# Mutating an antibody Fv against a Sphingomonadales DNA breaking-rejoining protein

Target sequence: MVRHSFTAREGQTITIERAGDSPMPYFNLMPPGGQPGDQLVVGMMHDSNRWSGPAPVTGTYTAELYLRGAAKDEQRSVPYSLTVTVR

Starting Fv, with each chain numbered sequentially: VH: EVQLVESGGGLVQPGGSLRLSCAASGFTISKYQMHWVRQAPGKGLEWVAYISLKRGYTSYADSVKGRFTISADTSKNTAYLQMNSLRAEDTAVYYCARLNPKQKIRGLKLDVEVEFYWGQGTLVTVSS VL: DIQMTQSPSSLSASVGDRVTITCRASQSINILLAWYQQKPGKAPKLLIYSASKLESGVPSRFSGSRSGTDFTLTISSLQPEDFATYYCQQLFDEPFTFGQGTKVEIK

In silico complex, binder last:
Amino acid sequence: MVRHSFTAREGQTITIERAGDSPMPYFNLMPPGGQPGDQLVVGMMHDSNRWSGPAPVTGTYTAELYLRGAAKDEQRSVPYSLTVTVR
Amino acid sequence: EVQLVESGGGLVQPGGSLRLSCAASGFTISKYQMHWVRQAPGKGLEWVAYISLKRGYTSYADSVKGRFTISADTSKNTAYLQMNSLRAEDTAVYYCARLNPKQKIRGLKLDVEVEFYWGQGTLVTVSS
Amino acid sequence: DIQMTQSPSSLSASVGDRVTITCRASQSINILLAWYQQKPGKAPKLLIYSASKLESGVPSRFSGSRSGTDFTLTISSLQPEDFATYYCQQLFDEPFTFGQGTKVEIK
């Protein structure tokens, strides 16, 4: 799992976009101070390379990138680019 | 008026092959996840595979990896499960199901609306 | 893989009883849990999605709740048509595993 932290103020629009040649990796979004089970975005259920929505609170957010299926089981390195925009 | 109709089940010898079909009507499968779930006689439900046409992604249960292939033909609005190297433990009713999760944030919480529909099932019997 | 431990495996109850069925996930699954009812010879029917949201057309005597990784399906006043087998399924991560089922028998 690879984590990318960024800050946002309450009400700012967060946009997360992952590019690459495959459906991997997936990403979750964790709110400030979040524990497992608090994800605001769950990659498997979002089913998209892009998410955009308002920041519910001010603080440090974390995009969590992870592999699934064969890519995870084979411990592949999957190249990607991730763009996080806070407006 | 959403319908999923499975077909292609039957009796097959161990080591044989079958292709199951899931014909969809009332919606376009290209926007959805299409799942296969099976139930052996007298047993519980087991998730088998899914395809996300939107994302171009497939996934399989460990019990069927390398033997089963999920696919879809959007021109026929139909999902398929190609089953090869069949074993007795593959004997089950196979259900097709449609899932379209829509994630939202409401306050500080994940909010997911789910559209979830099942077909009637088709029986596969793997026996000598 | 995420294991779903469902309990009890079976129960007998009378019409009007409150029935409680529990699923425990082996790791965090957020709210991404569904409950199904299945009658003999029929496909499963969705009752509850997202741990606690009632599917359209499902009677209000059915409810779902979450406490951490523990999820509960409750039937507040059991009816004759509620004898069935009930399953939970996690929808957080593949494989999308089911609990083993709970058979509810009416006395």

All structures and binding outcomes here are computed predictions, not laboratory measurements.

## Round 1: heavy-chain Lys109Asn and light-chain Leu32Asp

Are Lys109Asn and Leu32Asp together an upgrade over the starting design?

Prediction: No, a large downgrade, with no reliable pose. Lys109 in CDR-H3 only grazes target Leu40, while Leu32 in CDR-L1 packs against target Val42 and Met45. A charge probably suits that greasy patch poorly, though neither mutation is tested alone. The starting design remains the template, the best so far, on which each round builds.

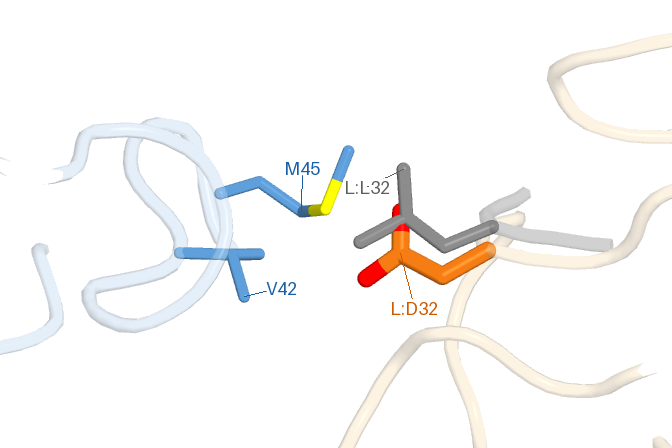
Light-chain Leu32Asp laid onto the earlier pose near target Val42 and Met45, with the old side chain gray, the new one orange and target residues blue. Here and below, any dashes link polar atoms that lie close in one sampled model; some don't hold up in repeat predictions, and the text doesn't count them.

## Round 2: heavy-chain Arg55Asp

What is the expected effect of Arg55Asp on binding?

Prediction: Greatly diminished binding, and no dependable pose. Arg55 in CDR-H2, although close to the target's positive Arg18, hydrogen-bonds to the Pro23 backbone and rests on Tyr26 and Asp47. Aspartate likely lacks the reach and may repel Asp47. The template stays.

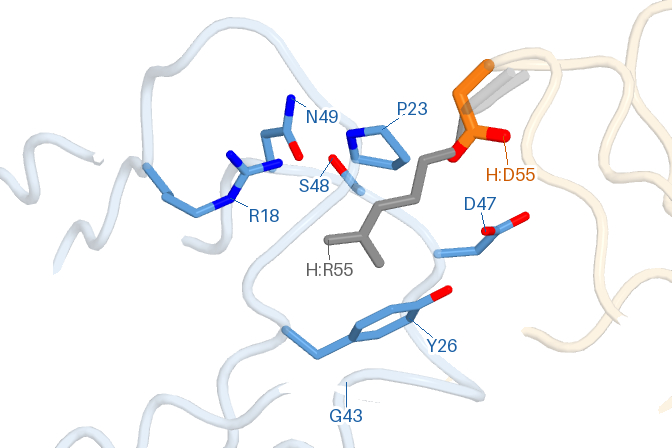
Heavy-chain Arg55Asp laid onto the earlier pose, with target Arg18, Pro23, Tyr26 and Asp47.

## Round 3: light-chain Ser28His

Is Ser28His deleterious to binding?

Prediction: No, it is advantageous. Ser28 in CDR-L1 hydrogen-bonds to the backbone of target Pro36 and Gly37 and touches Pro36. Histidine packs against both, so its broad ring may cover this loop better. This design becomes the template.

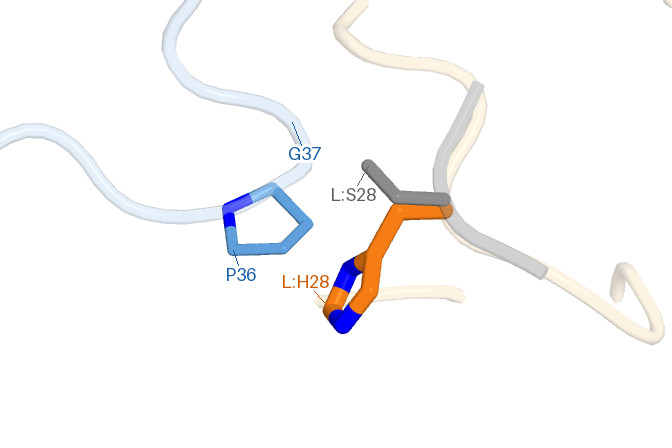
Light-chain Ser28His beside target Pro36 and Gly37.

## Round 4: heavy-chain Tyr50Asn and Arg55Leu

Do Tyr50Asn and Arg55Leu improve on the template?

Prediction: No, they are a downgrade. In CDR-H2, Tyr50 hydrogen-bonds to target Arg68, which the shorter asparagine hardly reaches. Leu55 still packs against target Tyr26 and Asp47 but cannot make arginine's bonds to the Pro23 and Ser48 backbone. Either loss could matter, and the pair is dropped.

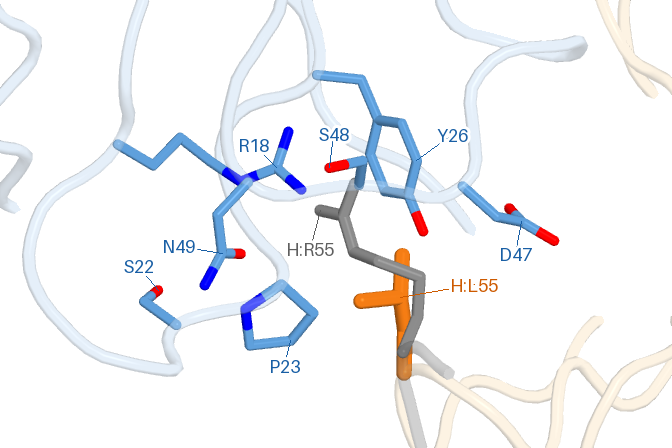
Heavy-chain Arg55Leu with target Pro23, Tyr26, Asp47 and Ser48.

## Round 5: heavy-chain Tyr57Arg and light-chain Phe96Trp

In short, what should Tyr57Arg and Phe96Trp do to binding?

Prediction: They should enhance it. In CDR-H2, Tyr57 packs against target Pro23, Met24 and Arg68. Arginine gives up Pro23 but adds packing and a hydrogen bond with Tyr26. In CDR-L3, tryptophan lies on target Met44 as phenylalanine does. This round cannot divide the credit, and both mutations enter the template.

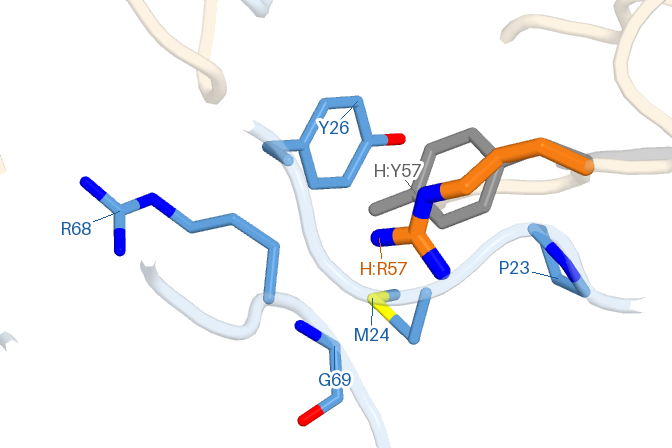
Heavy-chain Tyr57Arg with target Pro23, Met24, Tyr26 and Arg68.

## Round 6: heavy-chain Gly107Met and light-chain Leu32Phe

Are Gly107Met and Leu32Phe harmful to binding?

Prediction: Yes, severely, leaving no trustworthy pose. Gly107 in CDR-H3 just brushes target Pro56, and Leu32 sits against target Val42 and Met45. Methionine may restrict a loop that needs glycine's flexibility, or phenylalanine may fit leucine's space badly. Neither is kept.

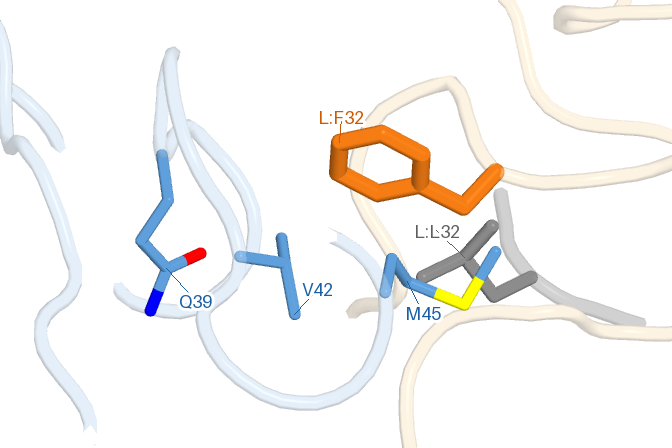
Light-chain Leu32Phe near target Gln39, Val42 and Met45.

## Round 7: heavy-chain Arg55Tyr

Is Arg55Tyr an upgrade over the template?

Prediction: No, a downgrade. Arg55 here hydrogen-bonds to the backbone of target Pro23, Pro25 and His46. Tyrosine bonds instead to Ser48 and the Asn49 backbone, and loses the packing on Tyr26. One hydroxyl apparently cannot replace arginine's several donors, so Arg55 stays.

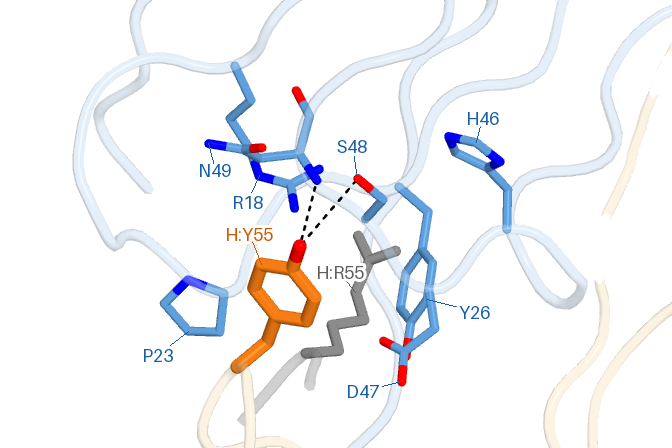
Heavy-chain Arg55Tyr with target Pro23, Tyr26, His46, Ser48 and Asn49.

## Round 8: heavy-chain Arg57Trp and light-chain Glu94Asp

How are Arg57Trp and Glu94Asp expected to affect binding?

Prediction: They diminish it. Tryptophan keeps arginine's packing on target Met24, Tyr26 and Arg68 and adds Pro23, but loses the hydrogen bond to Tyr26. Asp94 in CDR-L3 retains contact with target Met44 and gains a salt bridge to Arg68. The lost bond may outweigh these gains, though the two effects cannot be separated. The template is unchanged.

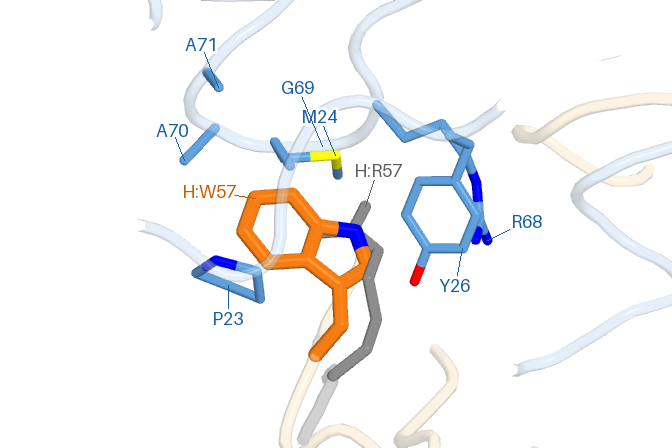
Heavy-chain Arg57Trp with target Pro23, Met24, Tyr26 and Arg68.

## Round 9: heavy-chain Ser52Asn

Is Ser52Asn deleterious to binding?

Prediction: Yes, it is deleterious. Both side chains hydrogen-bond from CDR-H2 to target Asp47. With asparagine, however, heavy-chain Lys54 stops packing on target Ser48, and Arg55 loses its bond to the target's Pro25 backbone. The larger residue may nudge its neighbors out of place. Serine is retained.

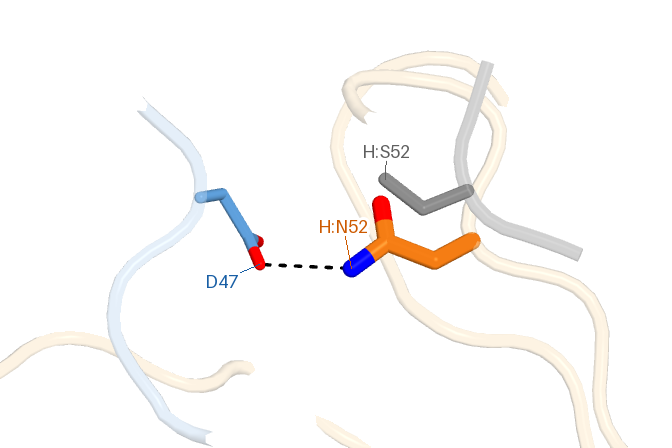
Heavy-chain Ser52Asn beside target Asp47.

## Round 10: heavy-chain Lys54Arg

Does Lys54Arg bind better than the template?

Prediction: No, it is a sideways move. Lys54 in CDR-H2 packs against target Asp47 and Ser48, and arginine keeps only Asp47. Either long, positive side chain seems acceptable beside this acidic residue. The template keeps lysine.

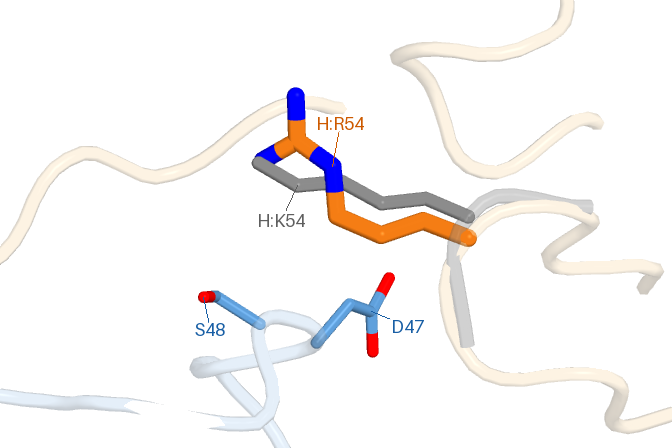
Heavy-chain Lys54Arg beside target Asp47 and Ser48.

## Round 11: heavy-chain Arg57Tyr

What effect on binding is expected from Arg57Tyr?

Prediction: Diminished binding. Tyrosine regains target Pro23 and bonds to the Gly69 backbone, but loses both contacts with Tyr26. Because light-chain Trp96 is still present, this reversal shows that Arg57 contributes in its own right, plausibly through Tyr26. It stays in the template.

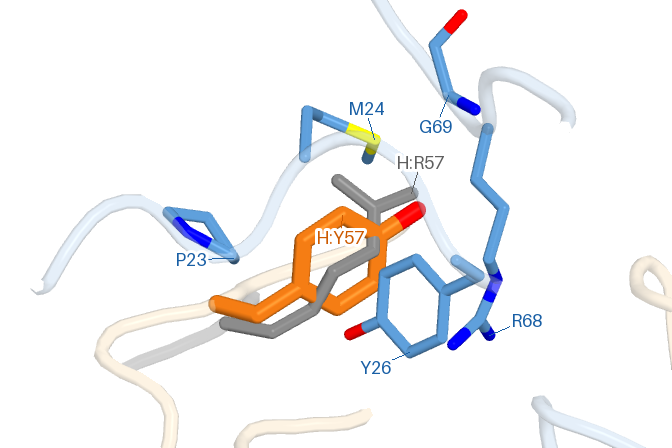
Heavy-chain Arg57Tyr with target Pro23, Met24, Tyr26, Arg68 and Gly69.

## Round 12: heavy-chain Val112Ala

Does Val112Ala harm binding?

Prediction: No, it is advantageous. Neither residue makes steady contact with the target from this CDR-H3 position. Elsewhere, heavy-chain Pro101 gains packing on target Asp47 and heavy-chain Val114 on Met45, while some other contacts fade. The smaller side chain may let the loop settle differently, an indirect and uncertain explanation. Ala112 joins the template.

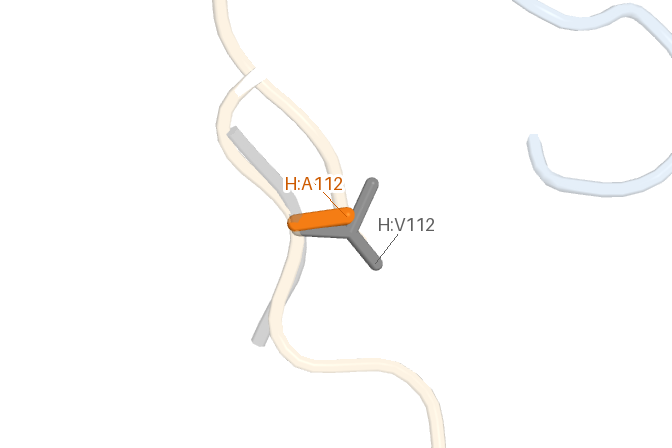
Heavy-chain Val112Ala, with no target residue close enough to draw.

## Round 13: light-chain Asp93Pro

Is Asp93Pro an upgrade for binding?

Prediction: No, a large downgrade. Asp93 in CDR-L3 packs against target Met44 and forms a salt bridge with Arg68, whereas proline scarcely meets either. Losing the charge pair probably hurts, and proline may also distort the loop. The mutation is discarded.

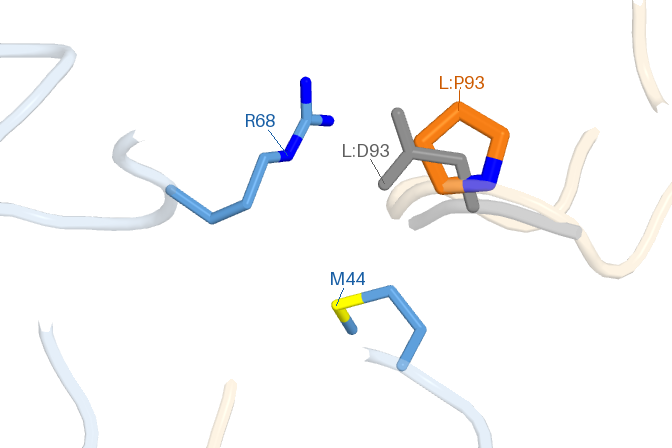
Light-chain Asp93Pro near target Met44 and Arg68.

## Round 14: heavy-chain Leu110Pro

Briefly, what should Leu110Pro do to binding?

Prediction: It should diminish binding. Leu110 in CDR-H3 only skims target Gln39, Leu40 and Val42. Proline packs against Leu40, and the loop gains backbone hydrogen bonds to target Met45 and Asp47, though heavy-chain Lys54 and Arg55 lose some contacts. These changes do not clearly explain the decline. Leucine stays.

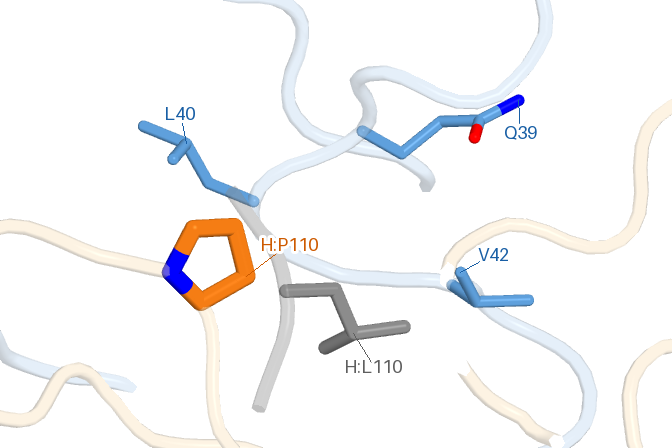
Heavy-chain Leu110Pro near target Gln39, Leu40 and Val42.

## Round 15: heavy-chain Arg57Ile

Is Arg57Ile detrimental to binding?

Prediction: Yes, it is detrimental. Isoleucine packs only against target Pro23, giving up arginine's contacts with Met24 and Arg68 and its hydrogen bond to Tyr26. Heavy-chain Tyr50 picks up a bond to Tyr26, apparently without compensating. The template stands.

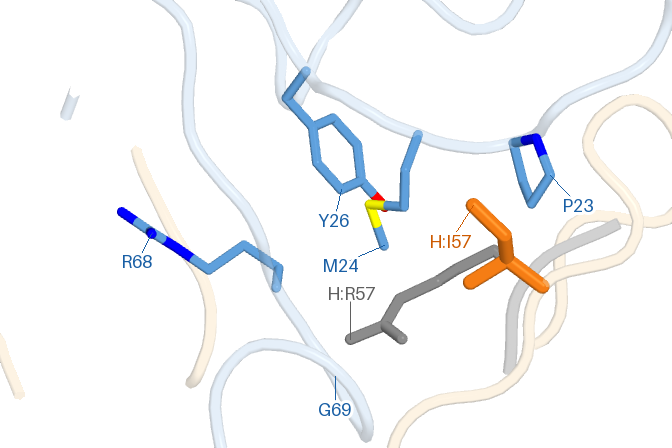
Heavy-chain Arg57Ile with target Pro23, Met24, Tyr26 and Arg68.

## Round 16: heavy-chain Leu110Asn

Is Leu110Asn a step up from the template?

Prediction: No, a large step down. Where leucine touches lightly, asparagine packs against target Leu40 and bonds to its backbone, so the direct contacts do not account for the result. As with proline, heavy-chain Lys54 and Arg55 lose contacts, suggesting that leucine may help maintain the overall fit. It is retained.

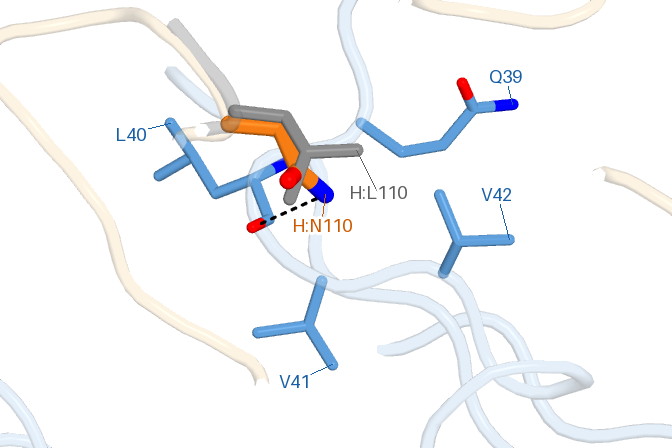
Heavy-chain Leu110Asn near target Gln39, Leu40, Val41 and Val42.

## Round 17: heavy-chain Arg55Glu and Arg57Tyr

What is the expected effect of Arg55Glu with Arg57Tyr?

Prediction: Greatly diminished binding, with no credible pose. The pair removes the arginines that bond to the target's Pro23, Pro25 and His46 backbone and to Tyr26. Glutamate may repel target Asp47, echoing Arg55Asp, but Arg57Tyr is also unfavorable alone. Neither is adopted.

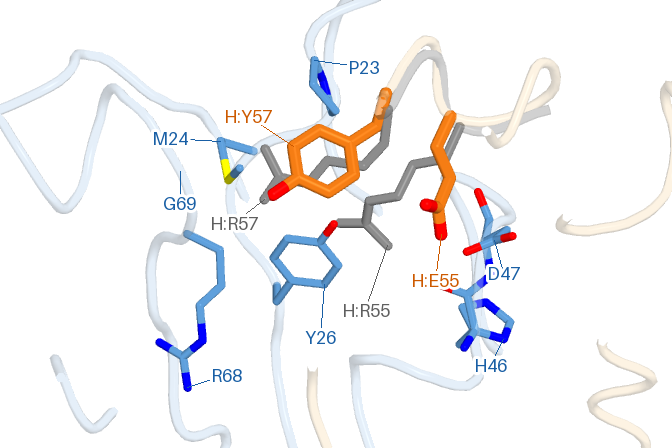
Heavy-chain Arg55Glu and Arg57Tyr laid onto the earlier pose, with target Pro23, Tyr26, His46, Asp47 and Arg68.

## The final design

The best design comes from round 12 and carries heavy-chain Tyr57Arg and Val112Ala with light-chain Ser28His and Phe96Trp. It has a confidently modelled interface and is predicted to bind far better than the start.

Final sequence: VH: EVQLVESGGGLVQPGGSLRLSCAASGFTISKYQMHWVRQAPGKGLEWVAYISLKRGRTSYADSVKGRFTISADTSKNTAYLQMNSLRAEDTAVYYCARLNPKQKIRGLKLDAEVEFYWGQGTLVTVSS VL: DIQMTQSPSSLSASVGDRVTITCRASQHINILLAWYQQKPGKAPKLLIYSASKLESGVPSRFSGSRSGTDFTLTISSLQPEDFATYYCQQLFDEPWTFGQGTKVEIK

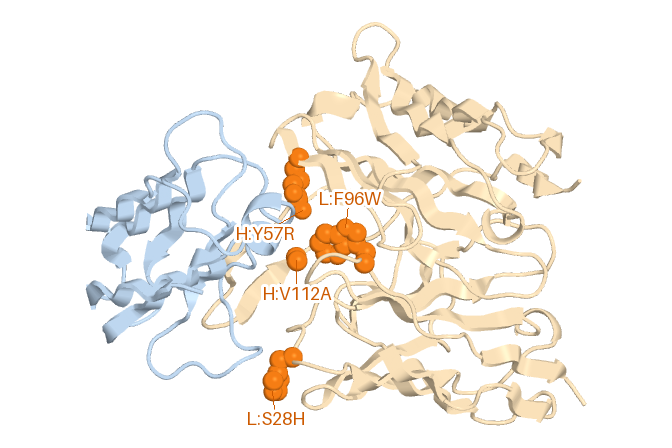
The final complex, with the target pale blue, the binder pale orange and side chains that differ from the start as orange spheres.

## What this target wants from a binder

Around target Pro23, Tyr26 and Asp47, the predictions favor long hydrogen-bond donors: arginine at heavy-chain 55 and 57. Nearby, they favor small serine at 52 and accept lysine or arginine at 54.

The target's Val42, Met44 and Met45 are covered by nonpolar side chains, including light-chain Leu32, Phe92 and Trp96 and heavy-chain Pro101 and Val114. Heavy-chain Ile105 meets target Leu40 and Trp51, and Leu108 meets Pro56 and Val57. None of these binder positions is tested alone.

The predictions also favor histidine at light-chain 28 against target Pro36 and Gly37, aspartate at light-chain 93 opposite target Arg68, and leucine at heavy-chain 110 with alanine at 112, despite little direct contact from those two.

They argue against acidic residues at heavy-chain 55, aromatic or branched replacements at 57, and proline at light-chain 93 or heavy-chain 110. Changing light-chain Leu32 also looks risky, although that evidence comes only from paired mutations.